Binder edits against the flavin reductase RutF

The target is RutF, an NADH-FMN oxidoreductase of the flavin reductase (DIM6/NTAB) family from Micromonospora violae.

Target sequence: MAHQGMVSAEELRSAMRTFPTGVVALTSVREGRPVGATLGSFFSISLRPALVGFSISRDSATWRSIGRSGRLGIDVLAFDQESVGLALAASGDDKFEGISWRWSDNGLPIIDGCNAHFECRVENCHRAGDHFIVVARVEEVRRLRDVPPLVHCDRNFHQLAVVSAHYAGS

Starting minibinder: SKEEEAKFLAASIQQIKNTMNYVRAAIAEAEESGEDPSELRQILAVLQARLDAIEAWYREVLS

Predicted structure:
């Protein structure tokens, strides 16, 4: 084990369980069907060009589906979408069963009731241990609802007040 | 309330710090493999600026 700068997977998981995270749904299409996974990391990188980023496990089946096409959706889940967040965090097939969703004009899933929908193309992908840091170019963005976001803390989802983020260079 | 706002800001701070750690790990891997880390350093700078802004807001809420 490398001394210092190495954190065990169990220690990292334990620490992260005590802090809330914002929840987004990463989506794509496989064989004409929607696929998706919940993420707790999503951030703006640049306004011009419009770039966003996220981290995702290298083992993610949803990421594998995106890698083939390079196209992905990101839906910011609303406070009342805990069941959607839980369904997409689970392992297995048929995650979209019981989720209300529709196709976008560009053939990506839109989860009904989300706060915002982004349609993106992968621009770059950086290895970060057992994860990737993905950079995606935003091709479309829509604000759909103006309600508090869904947040995640210790395997439970909670409603919290939405606060403004400050962007550097804005 | 101030208490709710403070909790949200503290959680946001930790989320950003955790993401920055992944980005730092990616920078290290890029440097070891001879790949260009410039985009990752840009991402780290953006996250650092956001962290600084949120921490300043958090301090203001606590005052």
């Amino acid at each position: 084990m490398a001394h210092q700068g190495m954190v065990s997977a169990e220690e990292l998981r334990s620490a992260m369980r005590t802090f809330p995270t914002g929840v987004v749904a990463l989506t794509s299409v496989r064989e004409g069907r929607p696929v998706g996974a919940t993420l707790g990391s999503f951030f703006s990188i640049s306004l011009r060009p419009a770039l966003v980023g996220f981290s995702i496990s290298r083992d993610s089946a949803t990421w594998r589906s995106i890698g083939r096409s390079g196209r992905l959706g990101i839906d910011v889940l609303a406070f009342d979408q805990e069941s959607v967040g839980l369904a997409l965090a689970a392992s297995g097939d048929d995650k979209f069963e019981g989720i209300s969703w529709r196709w976008s004009d560009n053939g990506l899933p839109i989860i009904d009731g989300c706060n915002a929908h982004f349609e993106c193309r992968v621009e770059n992908c950086h290895r970060a241990g057992d994860h990737f840091i993905v950079v995606a170019r935003v091709e479309e963005v829509r604000r759909l609802r103006d309600v508090p976001p869904l947040v995640h803390c210790d395997r439970n989802f909670h409603q919290l007040a939405v606060v403004s983020a400050h962007y550097a260079g804005s | 309330s101030k208490e709710e706002e403070a909790k949200f800001l503290a959680a946001s701070i930790q989320q950003i710090k955790n993401t920055m750690n992944y980005v730092r790990a990616a920078i290290a891997e890029a440097e070891e493999s001879g790949e260009d880390p410039s985009e990752l350093r840009q991402i780290l700078a953006v996250l650092q600026a956001r962290l600084d802004a949120i921490e300043a807001w958090y301090r203001e809420v606590l005052s």

Every structure and binding outcome described here is computed rather than measured.

Round 1. Problem: The baseline, meaning the best design so far, is at first the starting minibinder. Its Glu39, in the second helix, hydrogen-bonds to target Asn124 and His126 and packs against His126 and Val135. What does Glu39Leu do? Solution: The modelled interface deteriorates sharply, leaving no reliable binding pose, and the edit is dropped. Leucine's side chain cannot hydrogen-bond, so it probably leaves these polar target residues without a partner.

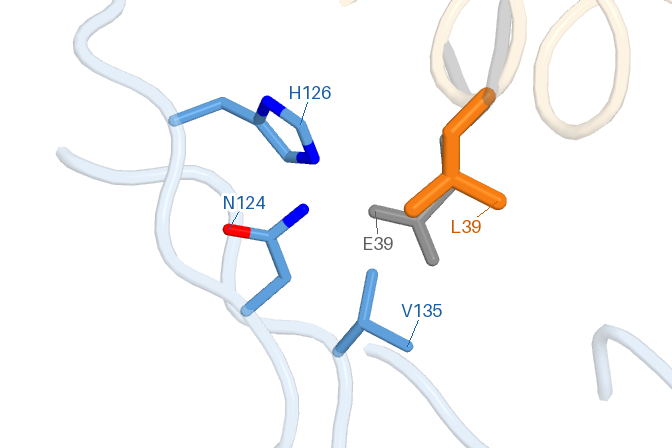
Glu39Leu, overlaid on the baseline's pose near target Asn124, His126 and Val135, with the old side chain gray, the new one orange and target residues blue. Dashes in these pictures mark polar contacts in a single prediction; only those that persist from model to model count as bonds in the text.

Round 2. Problem: In the binder's first helix, Gln15 rests on target Thr21 and hydrogen-bonds to the backbone of Gly40, while Val23 contacts target Ile133. How do Gln15Leu and Val23Leu fare together? Solution: They are predicted to impair binding severely, and the baseline stands. The complex is too uncertain to show new contacts. A lost hydrogen bond or crowding at target Ile133 could contribute, but the pair cannot be separated.

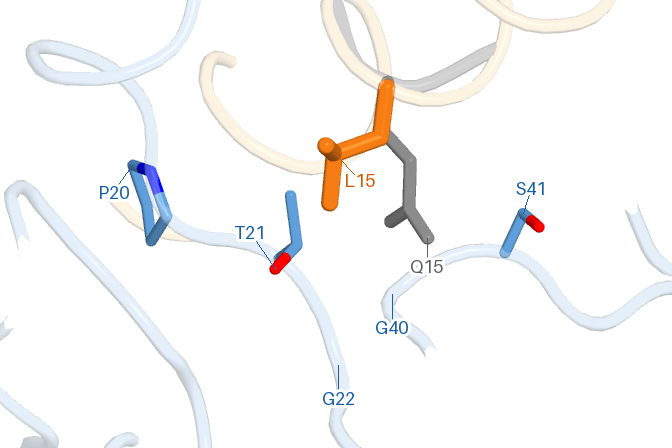
Gln15Leu, overlaid on the baseline's pose near target Thr21, Gly40 and Ser41.

Round 3. Problem: Binder Ala26, in the first helix, sits against target Ala128, and binder Arg50, in the second, against target Tyr167. What follows from Ala26Gln with Arg50Lys? Solution: The pair is predicted to destabilize the complex greatly and is discarded. No dependable pose remains. Glutamine may overfill a tight spot, or lysine, although still positive, may fail to replace arginine's flat guanidinium group.

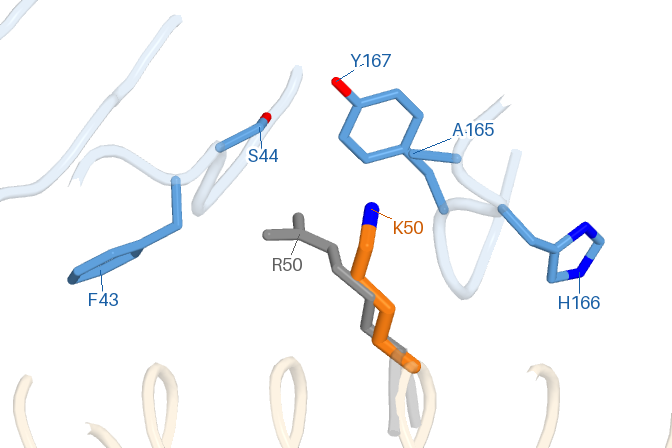
Arg50Lys, overlaid on the baseline's pose near target Phe43 and Tyr167.

Round 4. Problem: Binder Ala11, in the first helix, has no consistent target contact, while binder Ile43, in the second, packs against target Phe43 and Ile45. What is the effect of Ala11Ser plus Ile43Val? Solution: The modelled interaction gets much weaker, with no trustworthy pose, and neither edit is kept. Valine is one carbon smaller and may underfill the hydrophobic contact, though it is not tested alone.

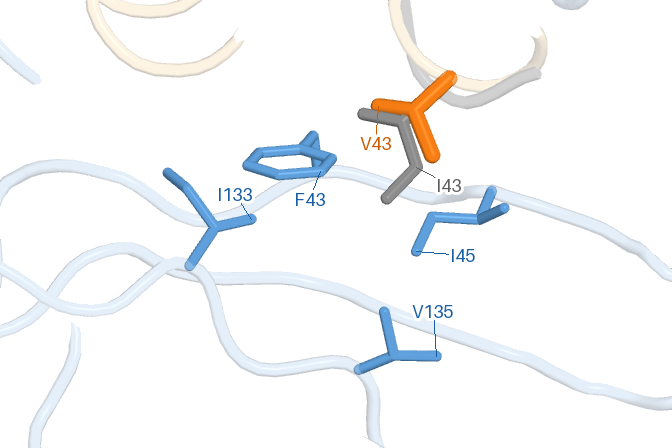
Ile43Val, overlaid on the baseline's pose near target Phe43, Ile45, Ile133 and Val135.

Round 5. Problem: Binder Glu39 still hydrogen-bonds to target Asn124 and His126, with packing on His126 and Val135. How does Glu39Gln compare? Solution: The modelled interface improves, and this becomes the baseline. Gln39 keeps both hydrogen-bond partners and the Val135 contact, though it no longer packs against His126. A neutral amide can donate as well as accept hydrogen bonds and costs less to bury than a carboxylate, which may explain why it suits this site.

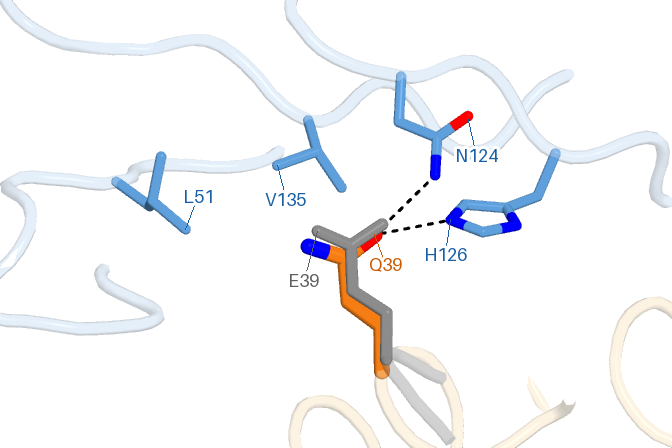
Glu39Gln beside target Asn124, His126 and Val135.

Round 6. Problem: Glu4, early in the binder's first helix, makes no lasting contact with the target. What happens with Glu4Ile? Solution: The edit is predicted to be tolerated, with no clear gain, and is not adopted. Ile4 reaches target Val163, and binder Phe8 gains a contact with target Tyr167. This extra hydrophobic packing apparently adds little.

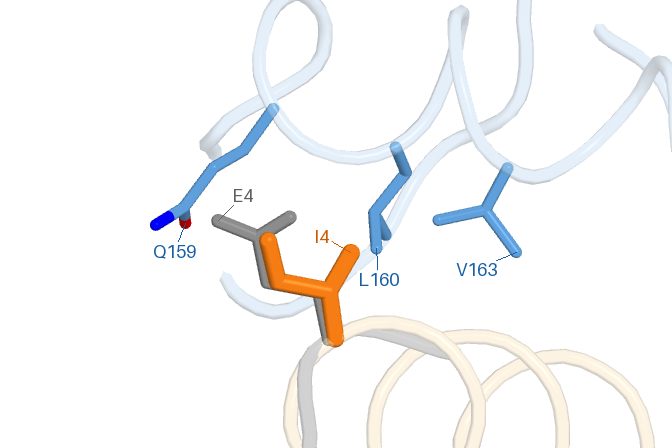
Glu4Ile beside target Gln159, Leu160 and Val163.

Round 7. Problem: Binder Glu29, late in the first helix, lies against target Arg127 and hydrogen-bonds to the backbone of Gly129. What does Glu29Tyr do? Solution: It is predicted to be highly damaging, and Glu29 stays. The variant cannot be placed with confidence. A carboxylate suits a backbone NH and a neighboring arginine, and the bulky, uncharged ring probably cannot serve both.

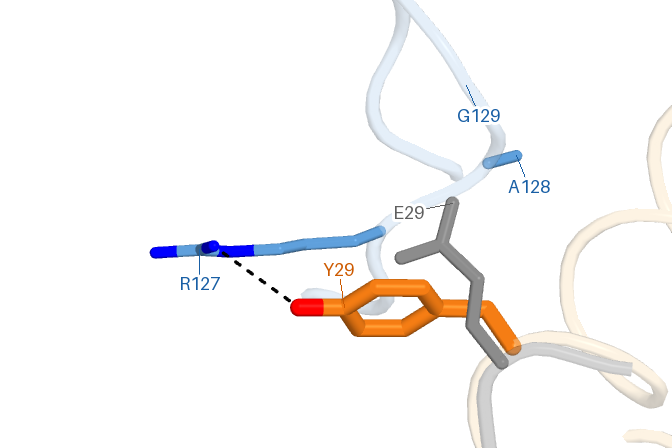
Glu29Tyr beside target Arg127, Ala128 and Gly129.

Round 8. Problem: In the binder's first helix, Glu4 has no regular target partner and Phe8 packs against target Val151. How does the design respond to Glu4Arg with Phe8Val? Solution: The modelled interaction gets stronger, and both edits enter the baseline. Val8 contacts target Pro20 as well as Val151, binder Leu40 gains target Ile133, and Arg4 finds no consistent partner. The smaller side chain may let the helices settle closer, but the charge reversal could also matter.

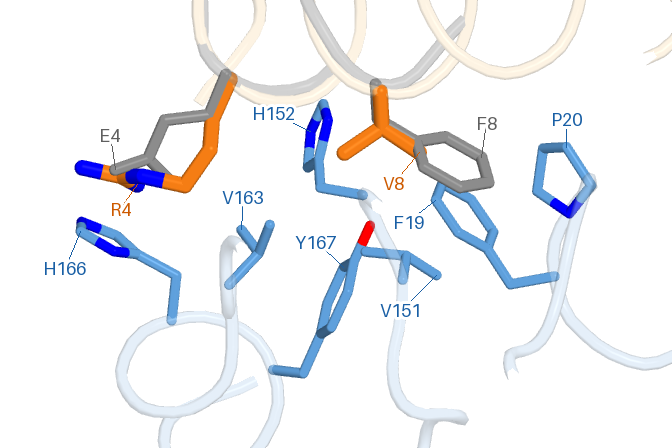
Phe8Val and Glu4Arg, with the old binder overlaid on the new pose near target Pro20, Val151 and Val163.

Round 9. Problem: Binder Ala11 grazes target His152, and binder Gln39 hydrogen-bonds to target Asn124 and His126 while touching Val135. What comes of Ala11Ile and Gln39His? Solution: The modelled interface deteriorates badly, so the baseline holds. With no credible pose, the cause is uncertain. Histidine is polar, but its rigid ring may miss the partners glutamine reaches; alternatively, isoleucine may crowd target His152.

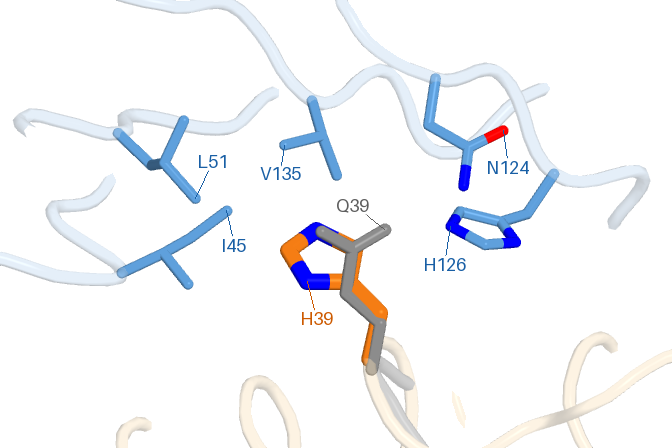
Gln39His, overlaid on the baseline's pose near target Asn124, His126 and Val135.

Round 10. Problem: Binder Gln15 contacts target Thr21 and Gly40, hydrogen-bonding to the latter's backbone. Glu35, in the binder's loop, brushes target Arg127. What do Gln15Lys and Glu35Ala do? Solution: Predicted binding is essentially unchanged, and the edits are set aside. Lys15 only skims target Thr21, Gly40 and His152, and Ala35 has no lasting contact. The hydrogen bond from position 15 therefore seems dispensable, so its loss alone is unlikely to explain round 2.

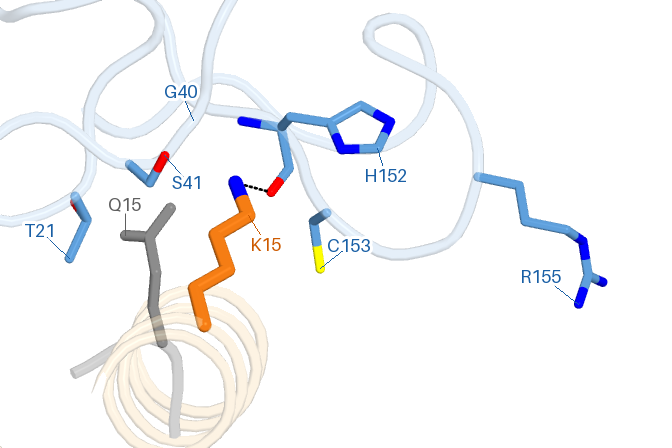
Gln15Lys beside target Thr21, Gly40 and His152.

Round 11. Problem: Ser1, at the binder's amino terminus, has no persistent target contact. What is the effect of Ser1Asn? Solution: The modelled interaction stays about the same, and so does the baseline. Asn1 also finds no partner, so this polar exchange probably matters little to the interface.

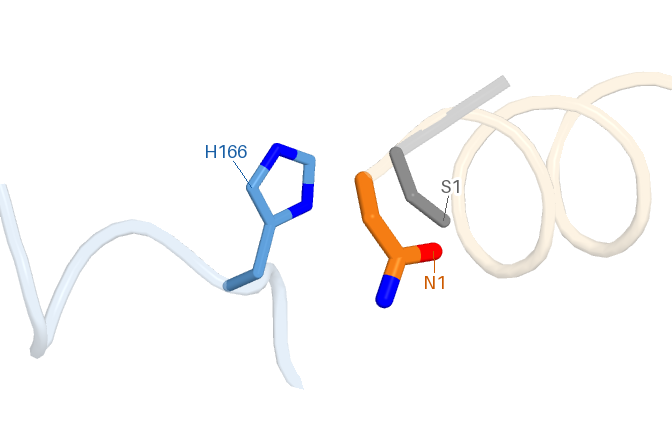
Ser1Asn, shown with target His166.

Round 12. Problem: Binder Val8 packs against target Pro20 and Val151, and binder Gln15 against target Thr21 and Gly40, with a hydrogen bond to the Gly40 backbone. Binder Glu29 forms a salt bridge with target Arg127 and hydrogen-bonds to the Gly129 backbone. How do Val8Trp, Gln15Glu and Glu29Arg fare? Solution: Together they are predicted to destabilize the complex severely and are dropped. No reliable pose emerges. Arg29 would face a like charge, a plausible cause given round 7, but tryptophan's bulk or the new charge at position 15 may contribute.

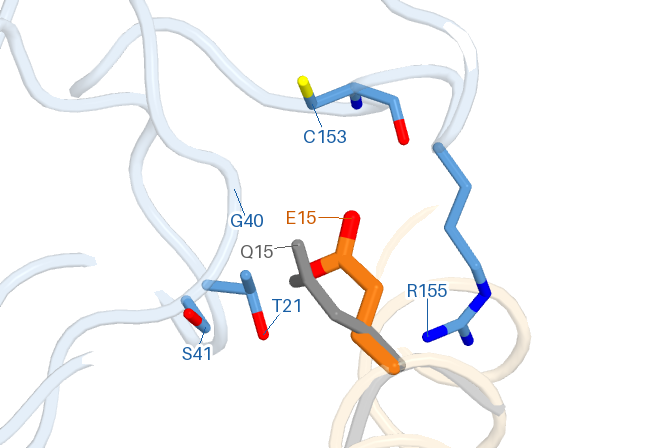
Gln15Glu, overlaid on the baseline's pose near target Thr21, Gly40 and Ser41.

Round 13. Problem: In the binder's first helix, Asn18 has no steady partner and Ala26 meets target Ala128. In its second, Gln42 lightly touches target Ile45 and Ser46. What follows from Asn18Asp, Ala26Arg and Gln42Phe? Solution: The set is predicted to impair binding greatly and is not kept. Its placement is uncertain. As in round 3, a long side chain replaces Ala26, which hints at limited room without isolating the cause.

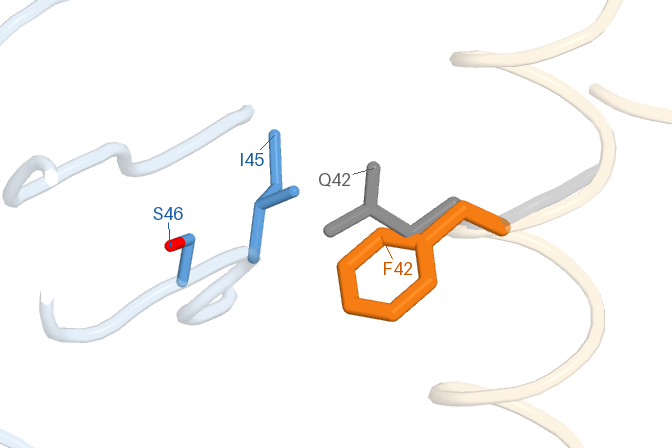
Gln42Phe, overlaid on the baseline's pose near target Ile45 and Ser46.

Round 14. Problem: Binder Arg4 has no consistent contact, and binder Ser12 grazes target Pro20 and Thr21. Leu40, in the binder's second helix, packs against target His126 and Ile133. What do Arg4His, Ser12Tyr and Leu40Gln do? Solution: The modelled interaction gets far weaker, and the baseline remains. There is no dependable pose to inspect. Glutamine may spoil leucine's nonpolar packing, or tyrosine may not fit where serine does.

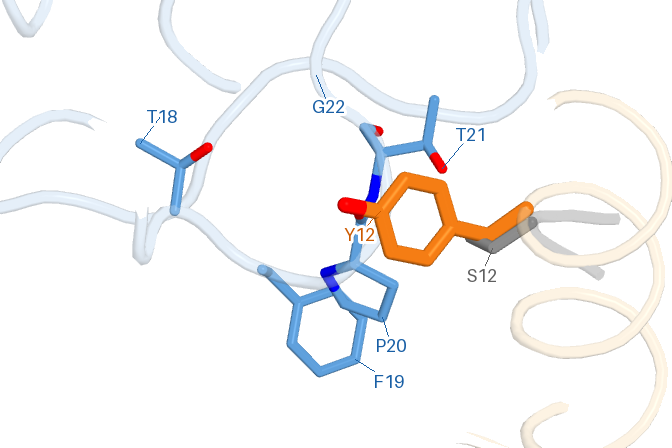
Ser12Tyr, overlaid on the baseline's pose near target Pro20 and Thr21.

Round 15. Problem: Binder Arg4 and Asn18 lack regular target partners, while binder Leu40 sits on target His126 and Ile133. How about Arg4Lys, Asn18Tyr and Leu40Phe? Solution: This combination is predicted to be very damaging and is discarded, with no convincing pose. Phenylalanine is hydrophobic, so size and shape may matter at binder position 40 too, although the other edits cannot be cleared.

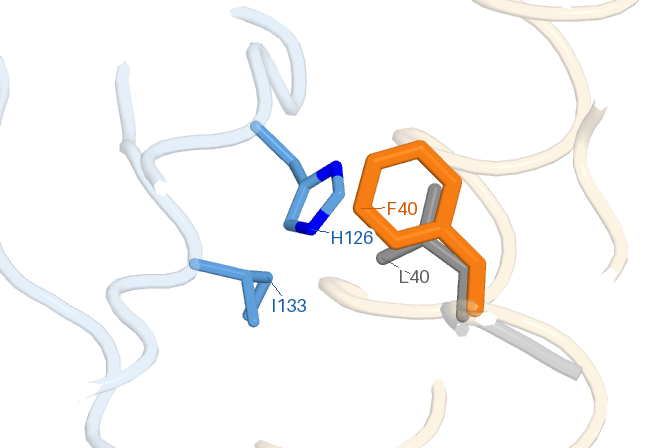
Leu40Phe, overlaid on the baseline's pose near target His126 and Ile133.

Round 16. Problem: Ser33, at the end of the binder's first helix, just reaches target Arg127. What does Ser33Gly change? Solution: The edit is predicted to be tolerated but brings no clear benefit, so it is left out. Gly33 loses the glancing contact, which presumably contributes little.

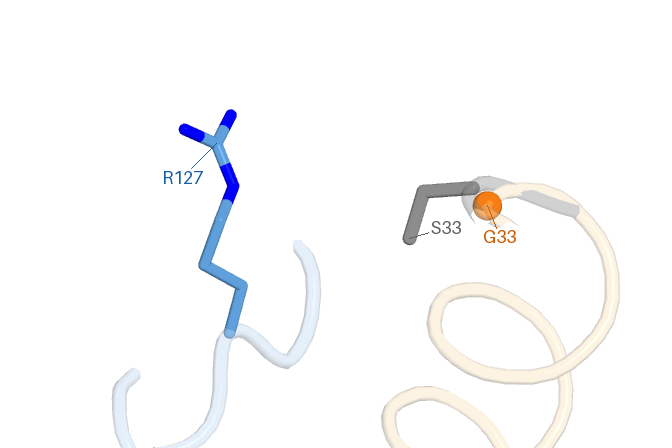
Ser33Gly beside target Arg127.

Round 17. Problem: Binder Tyr22, in the first helix, packs against target His131. Glu5 and Val61, near opposite ends of the binder chain, have no steady target contacts. What results from Glu5Ala, Tyr22Leu and Val61Met? Solution: The edits are predicted to improve binding, and all three join the baseline. Leu22 keeps the His131 contact, while Ala5 and Met61 remain without partners. Binder Trp57 gains target Tyr167, and binder Gln15 loses target Thr21. An aromatic ring seems unnecessary at position 22, but these contacts do not reveal which edit helps.

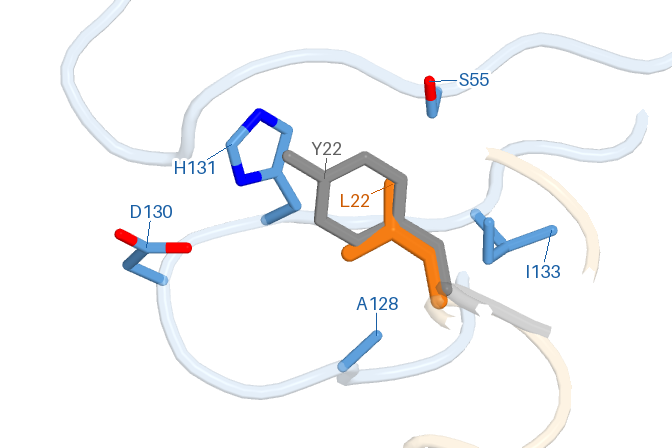
Tyr22Leu beside target Ala128, His131 and Ile133.

Round 18. Problem: Binder Ala11 has no lasting contact in this baseline, and binder Gln15 hydrogen-bonds to the backbone of target Gly40. What do Ala11Ser and Gln15Met do? Solution: The modelled interface is about as good as before, and the pair is not adopted. Ser11 gains a hydrogen bond to the backbone of target His152, Met15 merely brushes target Gly40, and binder Arg50 loses its hydrogen bond to the backbone of target Phe19. Gains and losses may cancel. Serine's acceptability here points toward Ile43Val as the problem in round 4, though the baselines differ.

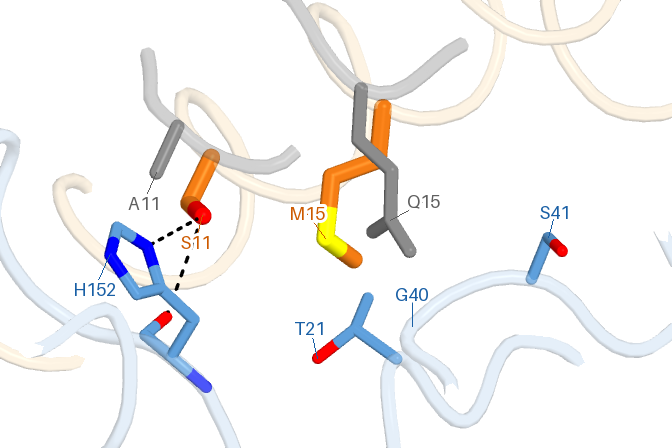
Gln15Met and Ala11Ser beside target Thr21, Gly40 and His152.

Round 19. Problem: Binder Ala26 rests on target Ala128. Binder Arg50 hydrogen-bonds to the backbones of target Phe19 and Pro20 and packs against Pro20. How do Ala26Trp and Arg50Thr fare? Solution: They are predicted to destabilize the complex greatly and are dropped. No reliable pose is found. Tryptophan may be too large, and threonine is probably too short to reach that backbone; either could account for the result.

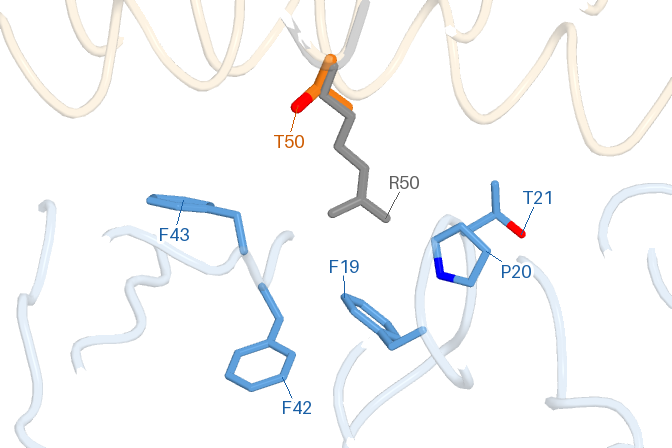
Arg50Thr, overlaid on the baseline's pose near target Phe19 and Pro20.

The best design is the baseline from round 17, carrying Glu4Arg, Glu5Ala, Phe8Val, Tyr22Leu, Glu39Gln and Val61Met. Its interface is modelled with confidence, and it is predicted to bind far better than the starting minibinder.

Final sequence: SKERAAKVLAASIQQIKNTMNLVRAAIAEAEESGEDPSQLRQILAVLQARLDAIEAWYREMLS

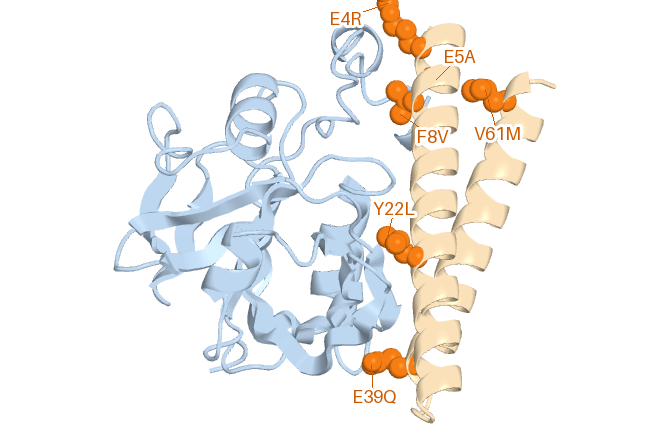
The final complex, with the target pale blue, the binder pale orange and side chains that differ from the start as orange spheres.

The predictions favor a binder that covers the target's hydrophobic strand residues with medium-sized side chains. Binder Thr19, Ile43 and Leu47 meet target Phe43, with Ile43 also on Ile45. Binder Val23 and Leu40 meet target Ile133, and binder Leu22 meets target His131. At the other end of the interface, binder Val8 contacts target Val151 and Tyr167, binder Trp57 shares Tyr167, and binder Arg4 lies against target Val163 in the final model.

The clearest predicted preferences, from single edits, are polar: glutamine at binder position 39 for target Asn124 and His126, and glutamate at 29 for target Arg127 and the Gly129 backbone. Combined edits suggest, less firmly, keeping alanine at 26 opposite target Ala128 and arginine at 50 for the backbone of target Phe19 and Pro20. Binder positions 1 and 33 appear forgiving, and 15 accepts lysine or methionine in the pairs tried.

The predictions argue against leucine at 39 and tyrosine at 29. More tentatively, they discourage a positive charge at 29, bulk at 26, and changes to the size or polarity of binder Leu40 and Ile43.